# Changing a minibinder against RibD, step by step

The target was the riboflavin biosynthesis protein RibD from Faecalibaculum rodentium.

Target sequence: MNYETCMKTALQLARRGAAWTAPNPMVGAVIVKNDRVIAEGWHRRCGDLHAEHEALNNCRESCRGATLYVTLEPCCHEGRQPPCTDAILQSGIREVVIGCPDPNPQVSGNGIRILREHGITVRTGVLEQECLAPNQAFFHWIRTGLPFIALKYAMTLDGKTEAASGNSKWITGEKTRAYVHRLRHEYTGILAGIGTVLKDDLMLNCRLPETRDPVRIVCDTNLSMPLNCSLVRSATRCPLIIATCVTDKNRLAAYERAGCRILTCRRKHGHADLRDLMCRLGKMEISSILVEGGSFAASLLEEHLVNRVVACIAPWLFGGELSKSPIGGSGVFNPAEGIVLRNTKMMQMGTDYVIEGDI

Starting minibinder: MDEIEKLLKEVEKAKNEESLIEVYKKIKEKGIDLEEFLKKQIRKIRENGYEEVNSLAFWSAAELYYYLKQEKGL

This is the structural model for those sequences.
């Protein structure tokens, strides 16, 4: 077995933690001895053992002289979990193969150094880019304090998000809508404008057991959300954050009594100050946000807050010069000002196409 | 399984609490244990990822179960 094959197995295990581990990263581990995988582990959810501990606990034979593959540099500090470097040192593991280093520059390399100082052979950078990819949100949040933001929209081949009537249900097919449900589950927060949220109210409550609490975020600049809507009525059971420019304590108190959390924002360009909002959400440990369209998509892009785009494209044509497009705003003056996505991939989902890319 | 999938797709069409409860009653009348169905599917996700499980029927079941458990204490 080669290093890359074993690391790919660890990466598959890491992905099993999606939606359960936040704000912790997705991490996978395999233990190999005599060209055979003898144990596997992954970080199952926030608060559970790290992947290295899980793999060591699952090993039914001696790990002495074995190689540990792990997608992220083992922790060496006591925090929410015991140090993984201690467990590795006690196990008899001879070699550790690491996908990518710790994203925190103050501690990056410390786990590697500790292992090497105790006589363990450490190899780094095996499938490094592939090991970074599952945790882009975690790395972004750790480095910047800002949530990793994905802008998702669904549109026709000719770029329309609704028919001339305003009807938008459903542009994409069942497989694409299931994929979007998965994204809503995998991101810590879901952000939408008031109009979009009211249309899809029931779907925002869909979380799997033992995951982190779903965080619903509504940009409601003028506080127009009905107090009797499902989002507000469920706020005591499922977190709801309302970002508003309204400062009138009497108006705010009604929503606070209903269990909503109010974030009062300064007005900037006709809506809440989006950069300040994202800073505040990041401090609340909301490490990733799925933005499901809305009038502020252009503003998010102009403020350089968007990290990923997910475009769901259905193979039909609506036309309509006045029909909504997914982003809006003033647009770019010249093509050179356009945002070019990197690392793009395209997936076919039934008759639809989903194009994803990084900014 | 086809029959449960058809019933679960009605969740996506439901506009109110009464419609959701009616879907739940139909599922129970068919002898289907929604909680056990979800536990099985969630175990598959945790072991193998989303690929085998990711369907509108699954997410409708999750939404219905979550709503009933969270809002009705069932």

All structures and effects on binding described here were computed, and none has been tested by experiment.

## Helix 4 and the loop leading into it

The first step, E12L/E52A/Y66T/Q70N, increased predicted affinity and became the running best. On the binder's helix 4, Y66 had rested against target R207. The smaller T66 fitted against target H181, N205, C206 and R207, with hydrogen bonds to H181 and the R207 backbone. Further along, Q70 had touched target R237, whereas N70 lay against target M203 and hydrogen-bonded to N205. Short polar side chains may suit this spot because they let the helix approach closely while still making hydrogen bonds.

On helix 1, L12 gave up the glutamate's contact with target W170 and its salt bridge to R177, and packed against E174 instead. Loop position 52 had no lasting target contact in either form. The whole binder also shifted: its E35, L38 and K39 reached target P209, while its K9 lost a salt bridge to target E174 and its Y50 lost a hydrogen bond to target H185. No single change could be credited with the gain.

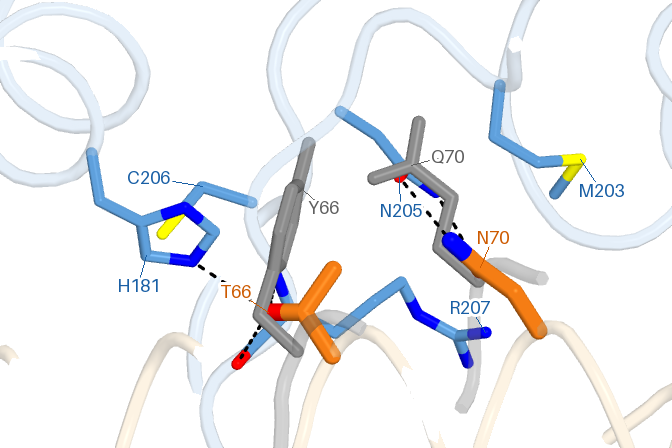
Y66T/Q70N near target H181, M203, N205, C206 and R207, with the old binder overlaid on the new pose, old side chains gray, new ones orange and target residues blue. Each close-up shows one of several predicted models, with close polar atoms joined by dashes; the text goes by what most predictions agree on, which may be fewer bonds.

With Y50K, predicted affinity fell sharply. In the running best, this tyrosine in the loop before helix 4 lay against target A18 and W20 and hydrogen-bonded to the A18 backbone. The lysine variant could not be placed reliably on the target. A flexible, charged side chain is probably a poor substitute for a flat ring beside tryptophan, particularly on a surface already rich in arginine.

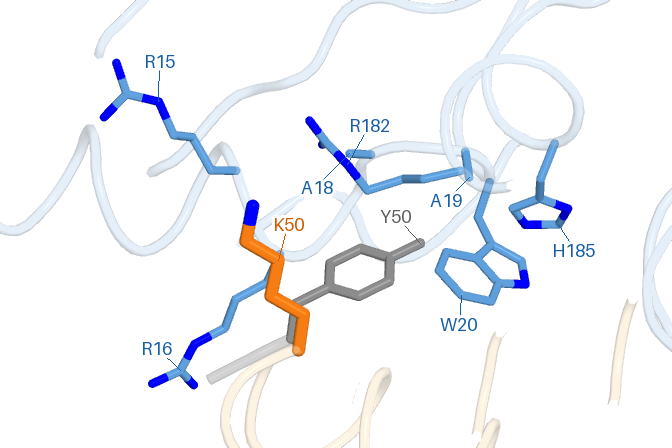
Y50K beside target R16, A18, A19 and W20.

Y50F/K69F left predicted affinity about the same and was not kept. Lacking the hydroxyl, F50 lost the hydrogen bond and only grazed target A18 and W20. On helix 4, K69 had pressed against target R207, putting two positive charges together; F69 kept that contact without the repulsion and also reached target R237 and C238. A loss at one position may have offset a gain at the other, or both may have mattered little. Compared with lysine, phenylalanine suggested that the ring at position 50 counted for more than the hydroxyl.

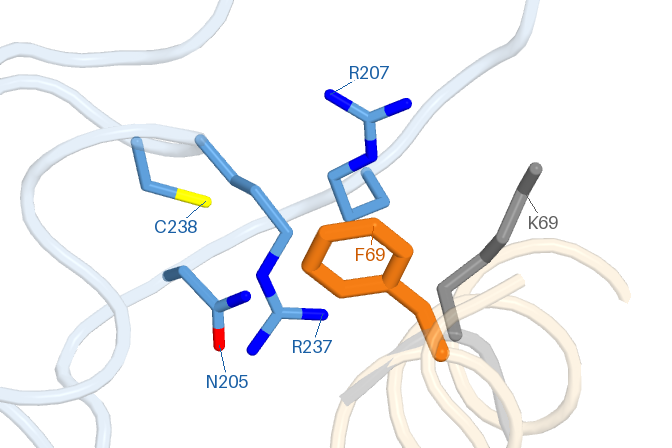
K69F with target N205, R207, R237 and C238.

The variant L38E/F58Y/A62P/E63Q was predicted to bind far more weakly, and its position on the target was uncertain. Binder L38 had covered target P209 and F58 had covered target L208, both nonpolar contacts that more polar side chains could disturb. The backbone of A62 had hydrogen-bonded to target H181, and E63 had paired with target R177, a salt bridge glutamine cannot make. Proline within helix 4 was a plausible culprit, since it interrupts helical hydrogen bonding, but it was never tried alone.

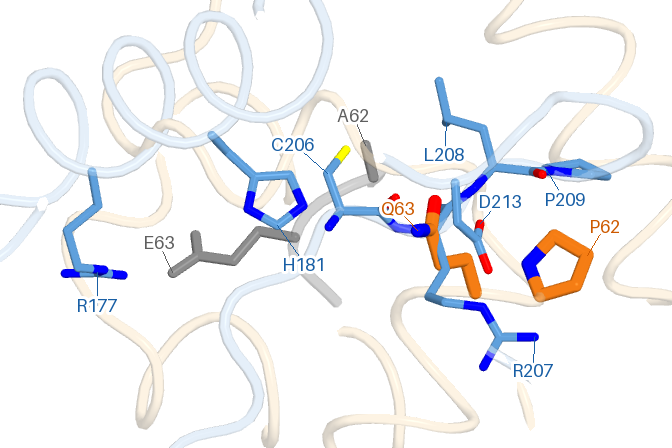
A62P/E63Q overlaid on the earlier design's pose, near target R177, H181, C206 and L208.

L56E decreased predicted affinity. Near the start of helix 4, the leucine had packed against target K175, and the glutamate formed a salt bridge with that same lysine. Elsewhere, binder K69 no longer sat close to the charge of target R207. Both differences look favorable on paper, so the result is instructive. An exposed salt bridge competes with water, and it may have been worth less than leucine's contact with the lysine's hydrocarbon stem.

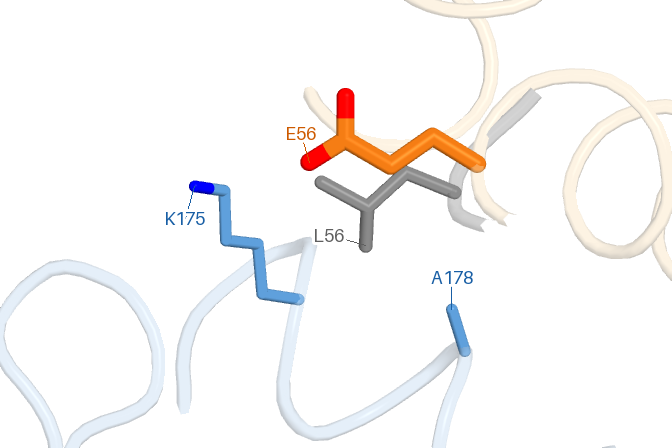
L56E next to target K175 and A178.

## Helix 3 and the contacts on either side

Reversing a charge on helix 3 with K39E caused a large drop in predicted affinity. The lysine had lain across target P209 and E210 and formed a salt bridge with E210. The glutamate still touched P209 but brought its negative charge close to E210. Binder I42 also lost contact with P209, and binder K69 was no longer close to the charge of target R207. Turning attraction into repulsion was the likeliest cause of the drop.

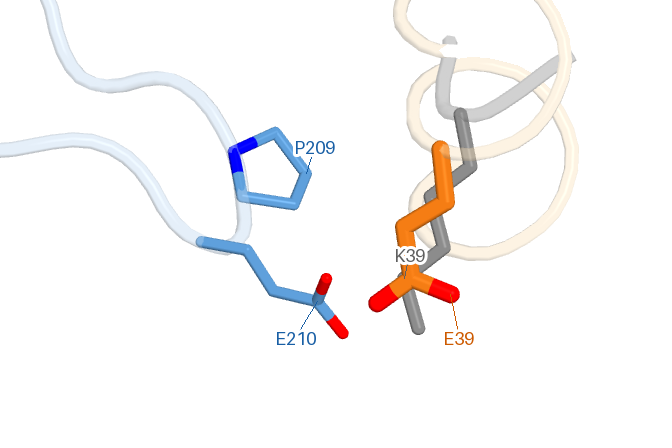
K39E facing target P209 and E210.

Predicted binding was much weaker with K15Q/A62L, for which no dependable pose emerged. K15, in the loop after helix 1, had only brushed target W170. A62 sat close enough to the target for its backbone to hydrogen-bond with H181, so a leucine there may simply have had no room. This fitted the earlier proline variant, although both replacements of A62 came with other changes.

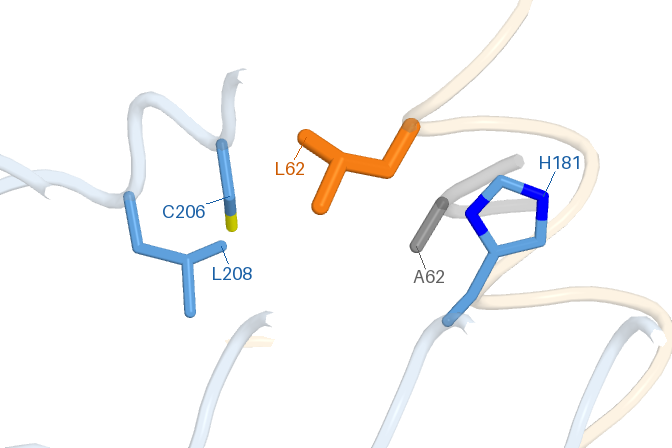
A62L among target H181, C206 and L208.

R46V/E47D/W59R/L74H also lowered predicted affinity steeply, leaving no reliable complex. W59, on helix 4, had filled a broad site formed by target A178, H181, R182, H185 and L208. Arginine would replace that large ring with a positive charge next to R182. On helix 3, R46 had packed against target W20 and made a backbone hydrogen bond with R44, while E47 only skimmed target R16, W42 and R44. The terminal L74 had no persistent contact. Loss of the tryptophan was the obvious suspect, though this step did not isolate it.

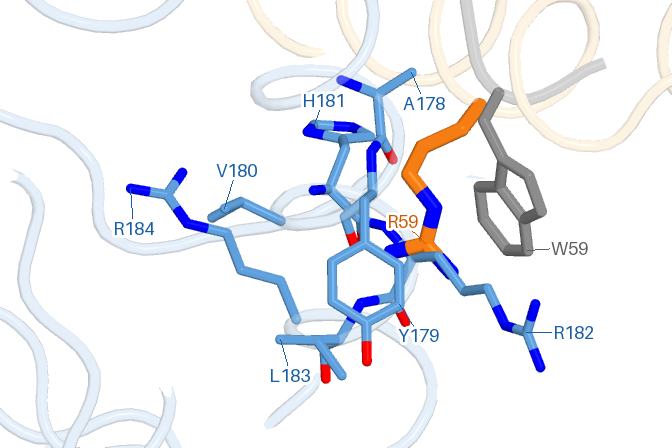
W59R overlaid on the earlier design's pose, beside target A178, H181 and R182.

The next step, R46I/E47Y/Y50F/E63K, gave a design predicted to bind much more weakly, again without a trustworthy pose. Isoleucine removed the positive charge that binder R46 had held near target R45, but also the long side chain lying on target W20. Tyrosine added bulk at the lightly engaged position 47, F50 lacked the hydroxyl that had bonded to target A18, and K63 could not keep the glutamate's salt bridge to target R177. Because Y50F had appeared earlier in a neutral step, it seemed unlikely to be the whole explanation.

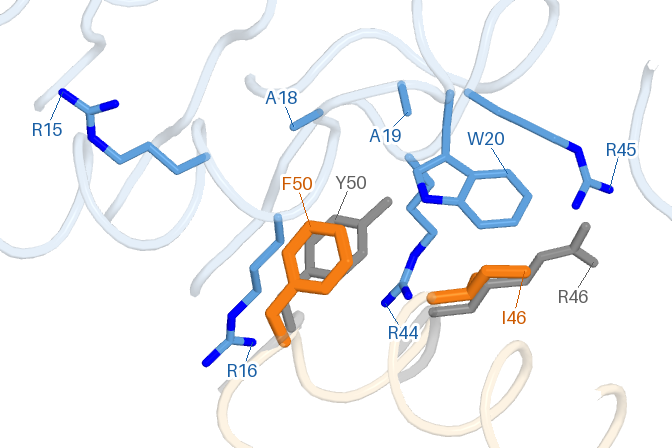
R46I/Y50F overlaid on the earlier design's pose, near target A18, W20, R44 and R45.

For L38M/N48Q/G49A/F58H, predicted affinity decreased greatly and the binder's placement was unresolved. Binder N48 had made a backbone hydrogen bond with target R16, which G49 lightly touched. Glycine just after a helix often adopts backbone angles that alanine tolerates poorly, so the turn may have been strained. L38M and F58H altered the nonpolar contacts with target P209 and L208, respectively. Any of these could have contributed.

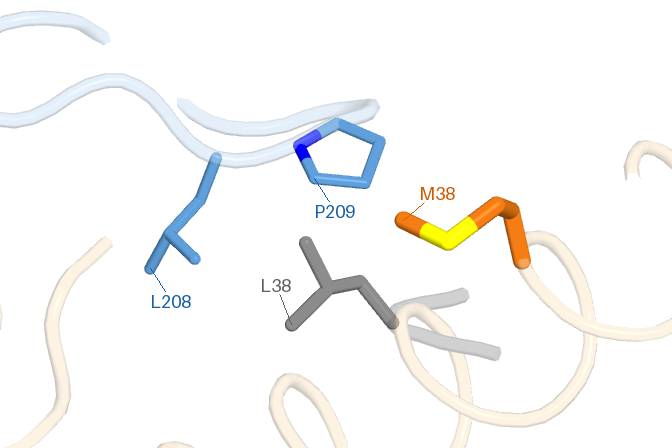
L38M overlaid on the earlier design's pose, with target L208 and P209.

L12N/N16L/K39R/F58L was predicted to bind more weakly. R39 preserved the salt bridge with target E210 but no longer packed on P209, and L58 scarcely reached target L208. Binder Y65 lost contact with target R207 and L208, and binder T66 stopped packing on R207. N12 stayed against target E174 and added a backbone hydrogen bond with R177, L16 lost the asparagine's faint contact with target W170, and binder Y50 regained its hydrogen bond to target H185. The new hydrogen bonds apparently did not compensate for looser packing along the target's R207–P209 loop.

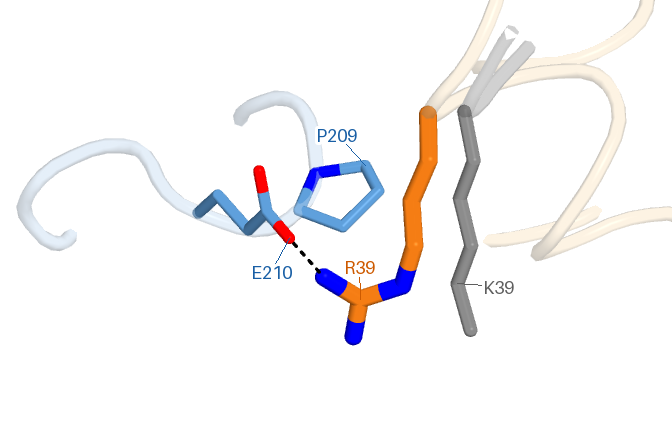
K39R alongside target P209 and E210.

## Positions away from the target

With I21F/L68I, predicted affinity increased, and this design became the running best. Neither position 21 on helix 2 nor position 68 on helix 4 made a lasting contact with the target, before or after. The contacts therefore did not explain the gain. Altered packing within the binder was one possibility.

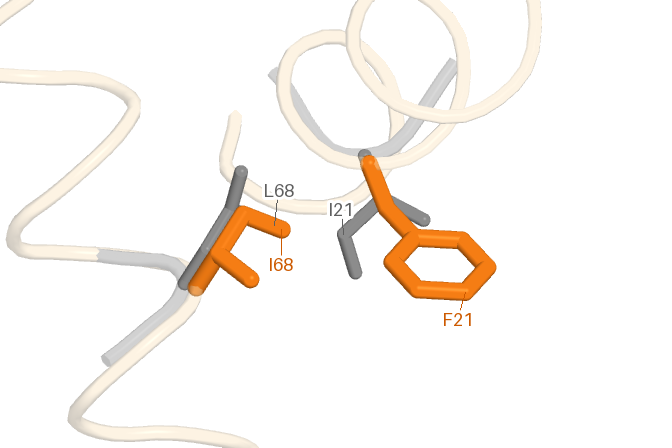
I21F/L68I in the binder, with no target residue close enough to draw.

S19E made no appreciable difference to predicted affinity, so the serine stayed. This helix 2 position had no stable target contact with either side chain. Binder I42 lost its contact with target W20, with no evident cost.

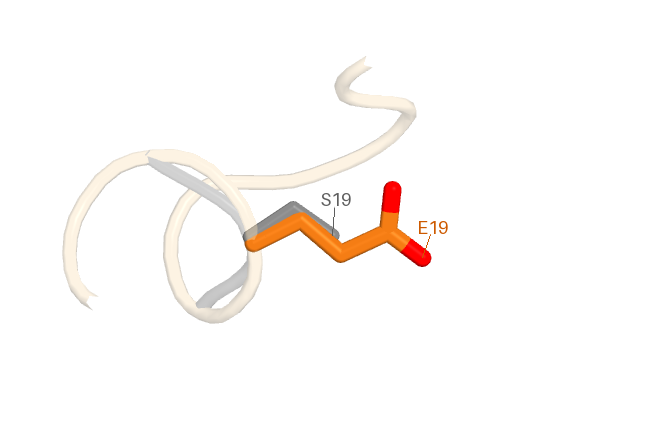
S19E in the binder, with no target residue near enough to show.

## The target-facing sides of helices 3 and 4

I45V/E47K/N48D/Y65W was predicted to bind far more weakly. Y65 had spanned target R207, L208 and P209, but the bulkier W65 touched only P209. V45 grazed target W20 as the isoleucine had, D48 kept the backbone hydrogen bond with target R16, and K47 added another. Binder Y50 exchanged its hydrogen bond to target A18 for one to H185, while binder I42 reached target T211 and binder R43 paired with target E210. The reduced coverage of R207 and L208 may have outweighed these additions, though the four changes could not be separated.

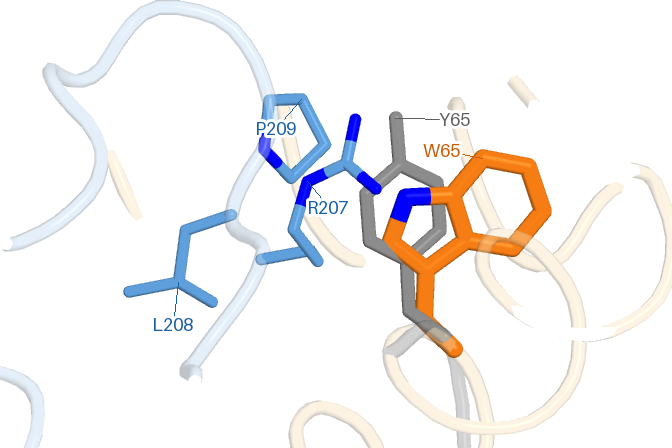
Y65W against target R207, L208 and P209.

E63R increased predicted affinity and became the running best. The glutamate on helix 4 had formed a salt bridge with target R177 and packed on H181. Arginine paired with target E174 instead and packed along both R177 and H181, despite sharing R177's charge. Binder V11 and S60 also engaged E174, through packing and a hydrogen bond respectively, while binder I42 lost contact with target P209. Arginine's reach and flat guanidinium group probably suited this site. Charge alone may not have been enough, since lysine here had belonged to a much poorer variant, albeit with three other changes.

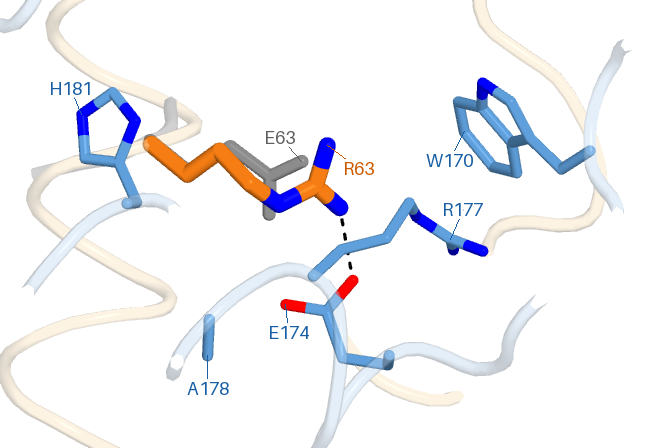
E63R with target E174, R177 and H181.

## What the RibD surface favored

The best design overall carried E12L/I21F/E52A/E63R/Y66T/L68I/Q70N. It was predicted to bind far more tightly than the starting minibinder, with a confidently modeled interface.

Final sequence: MDEIEKLLKEVLKAKNEESLFEVYKKIKEKGIDLEEFLKKQIRKIRENGYEAVNSLAFWSAARLYTYIKNEKGL

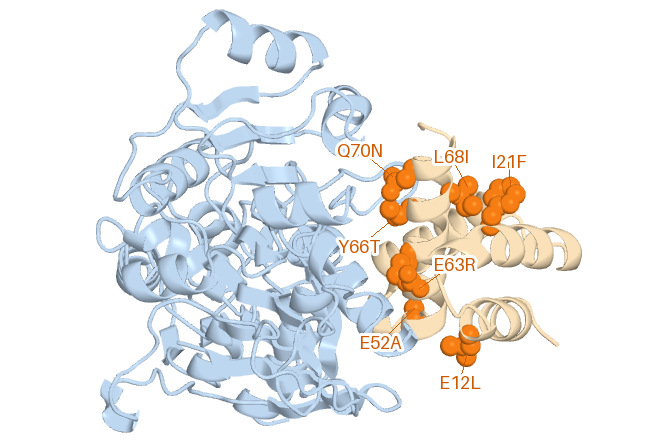
The whole final complex, with the target pale blue, the binder pale orange and side chains that differ from the start as orange spheres.

The predictions favored an interface centered on the binder's helix 4. Large aromatic side chains covered the target, with W59 in the site around target H181, R182 and H185, F58 on target L208, and Y65 across target R207–P209. Among them sat a small A62 and the short, polar T66 and N70, which hydrogen-bonded to target H181 and N205. Support for these residues came from contacts and combined changes, so their individual worth remained uncertain.

Single changes gave firmer guidance. The predictions favored arginine at binder position 63 to reach target E174, a positive side chain at 39 opposite target E210, leucine over glutamate at 56 against target K175, and tyrosine at 50 beside target A18 and W20. They argued against an acid at 39 or a lysine at 50 and, more tentatively, against proline or bulk at 62, replacing W59 or R46, and trading packing on the target's R207–P209 loop for extra polar contacts.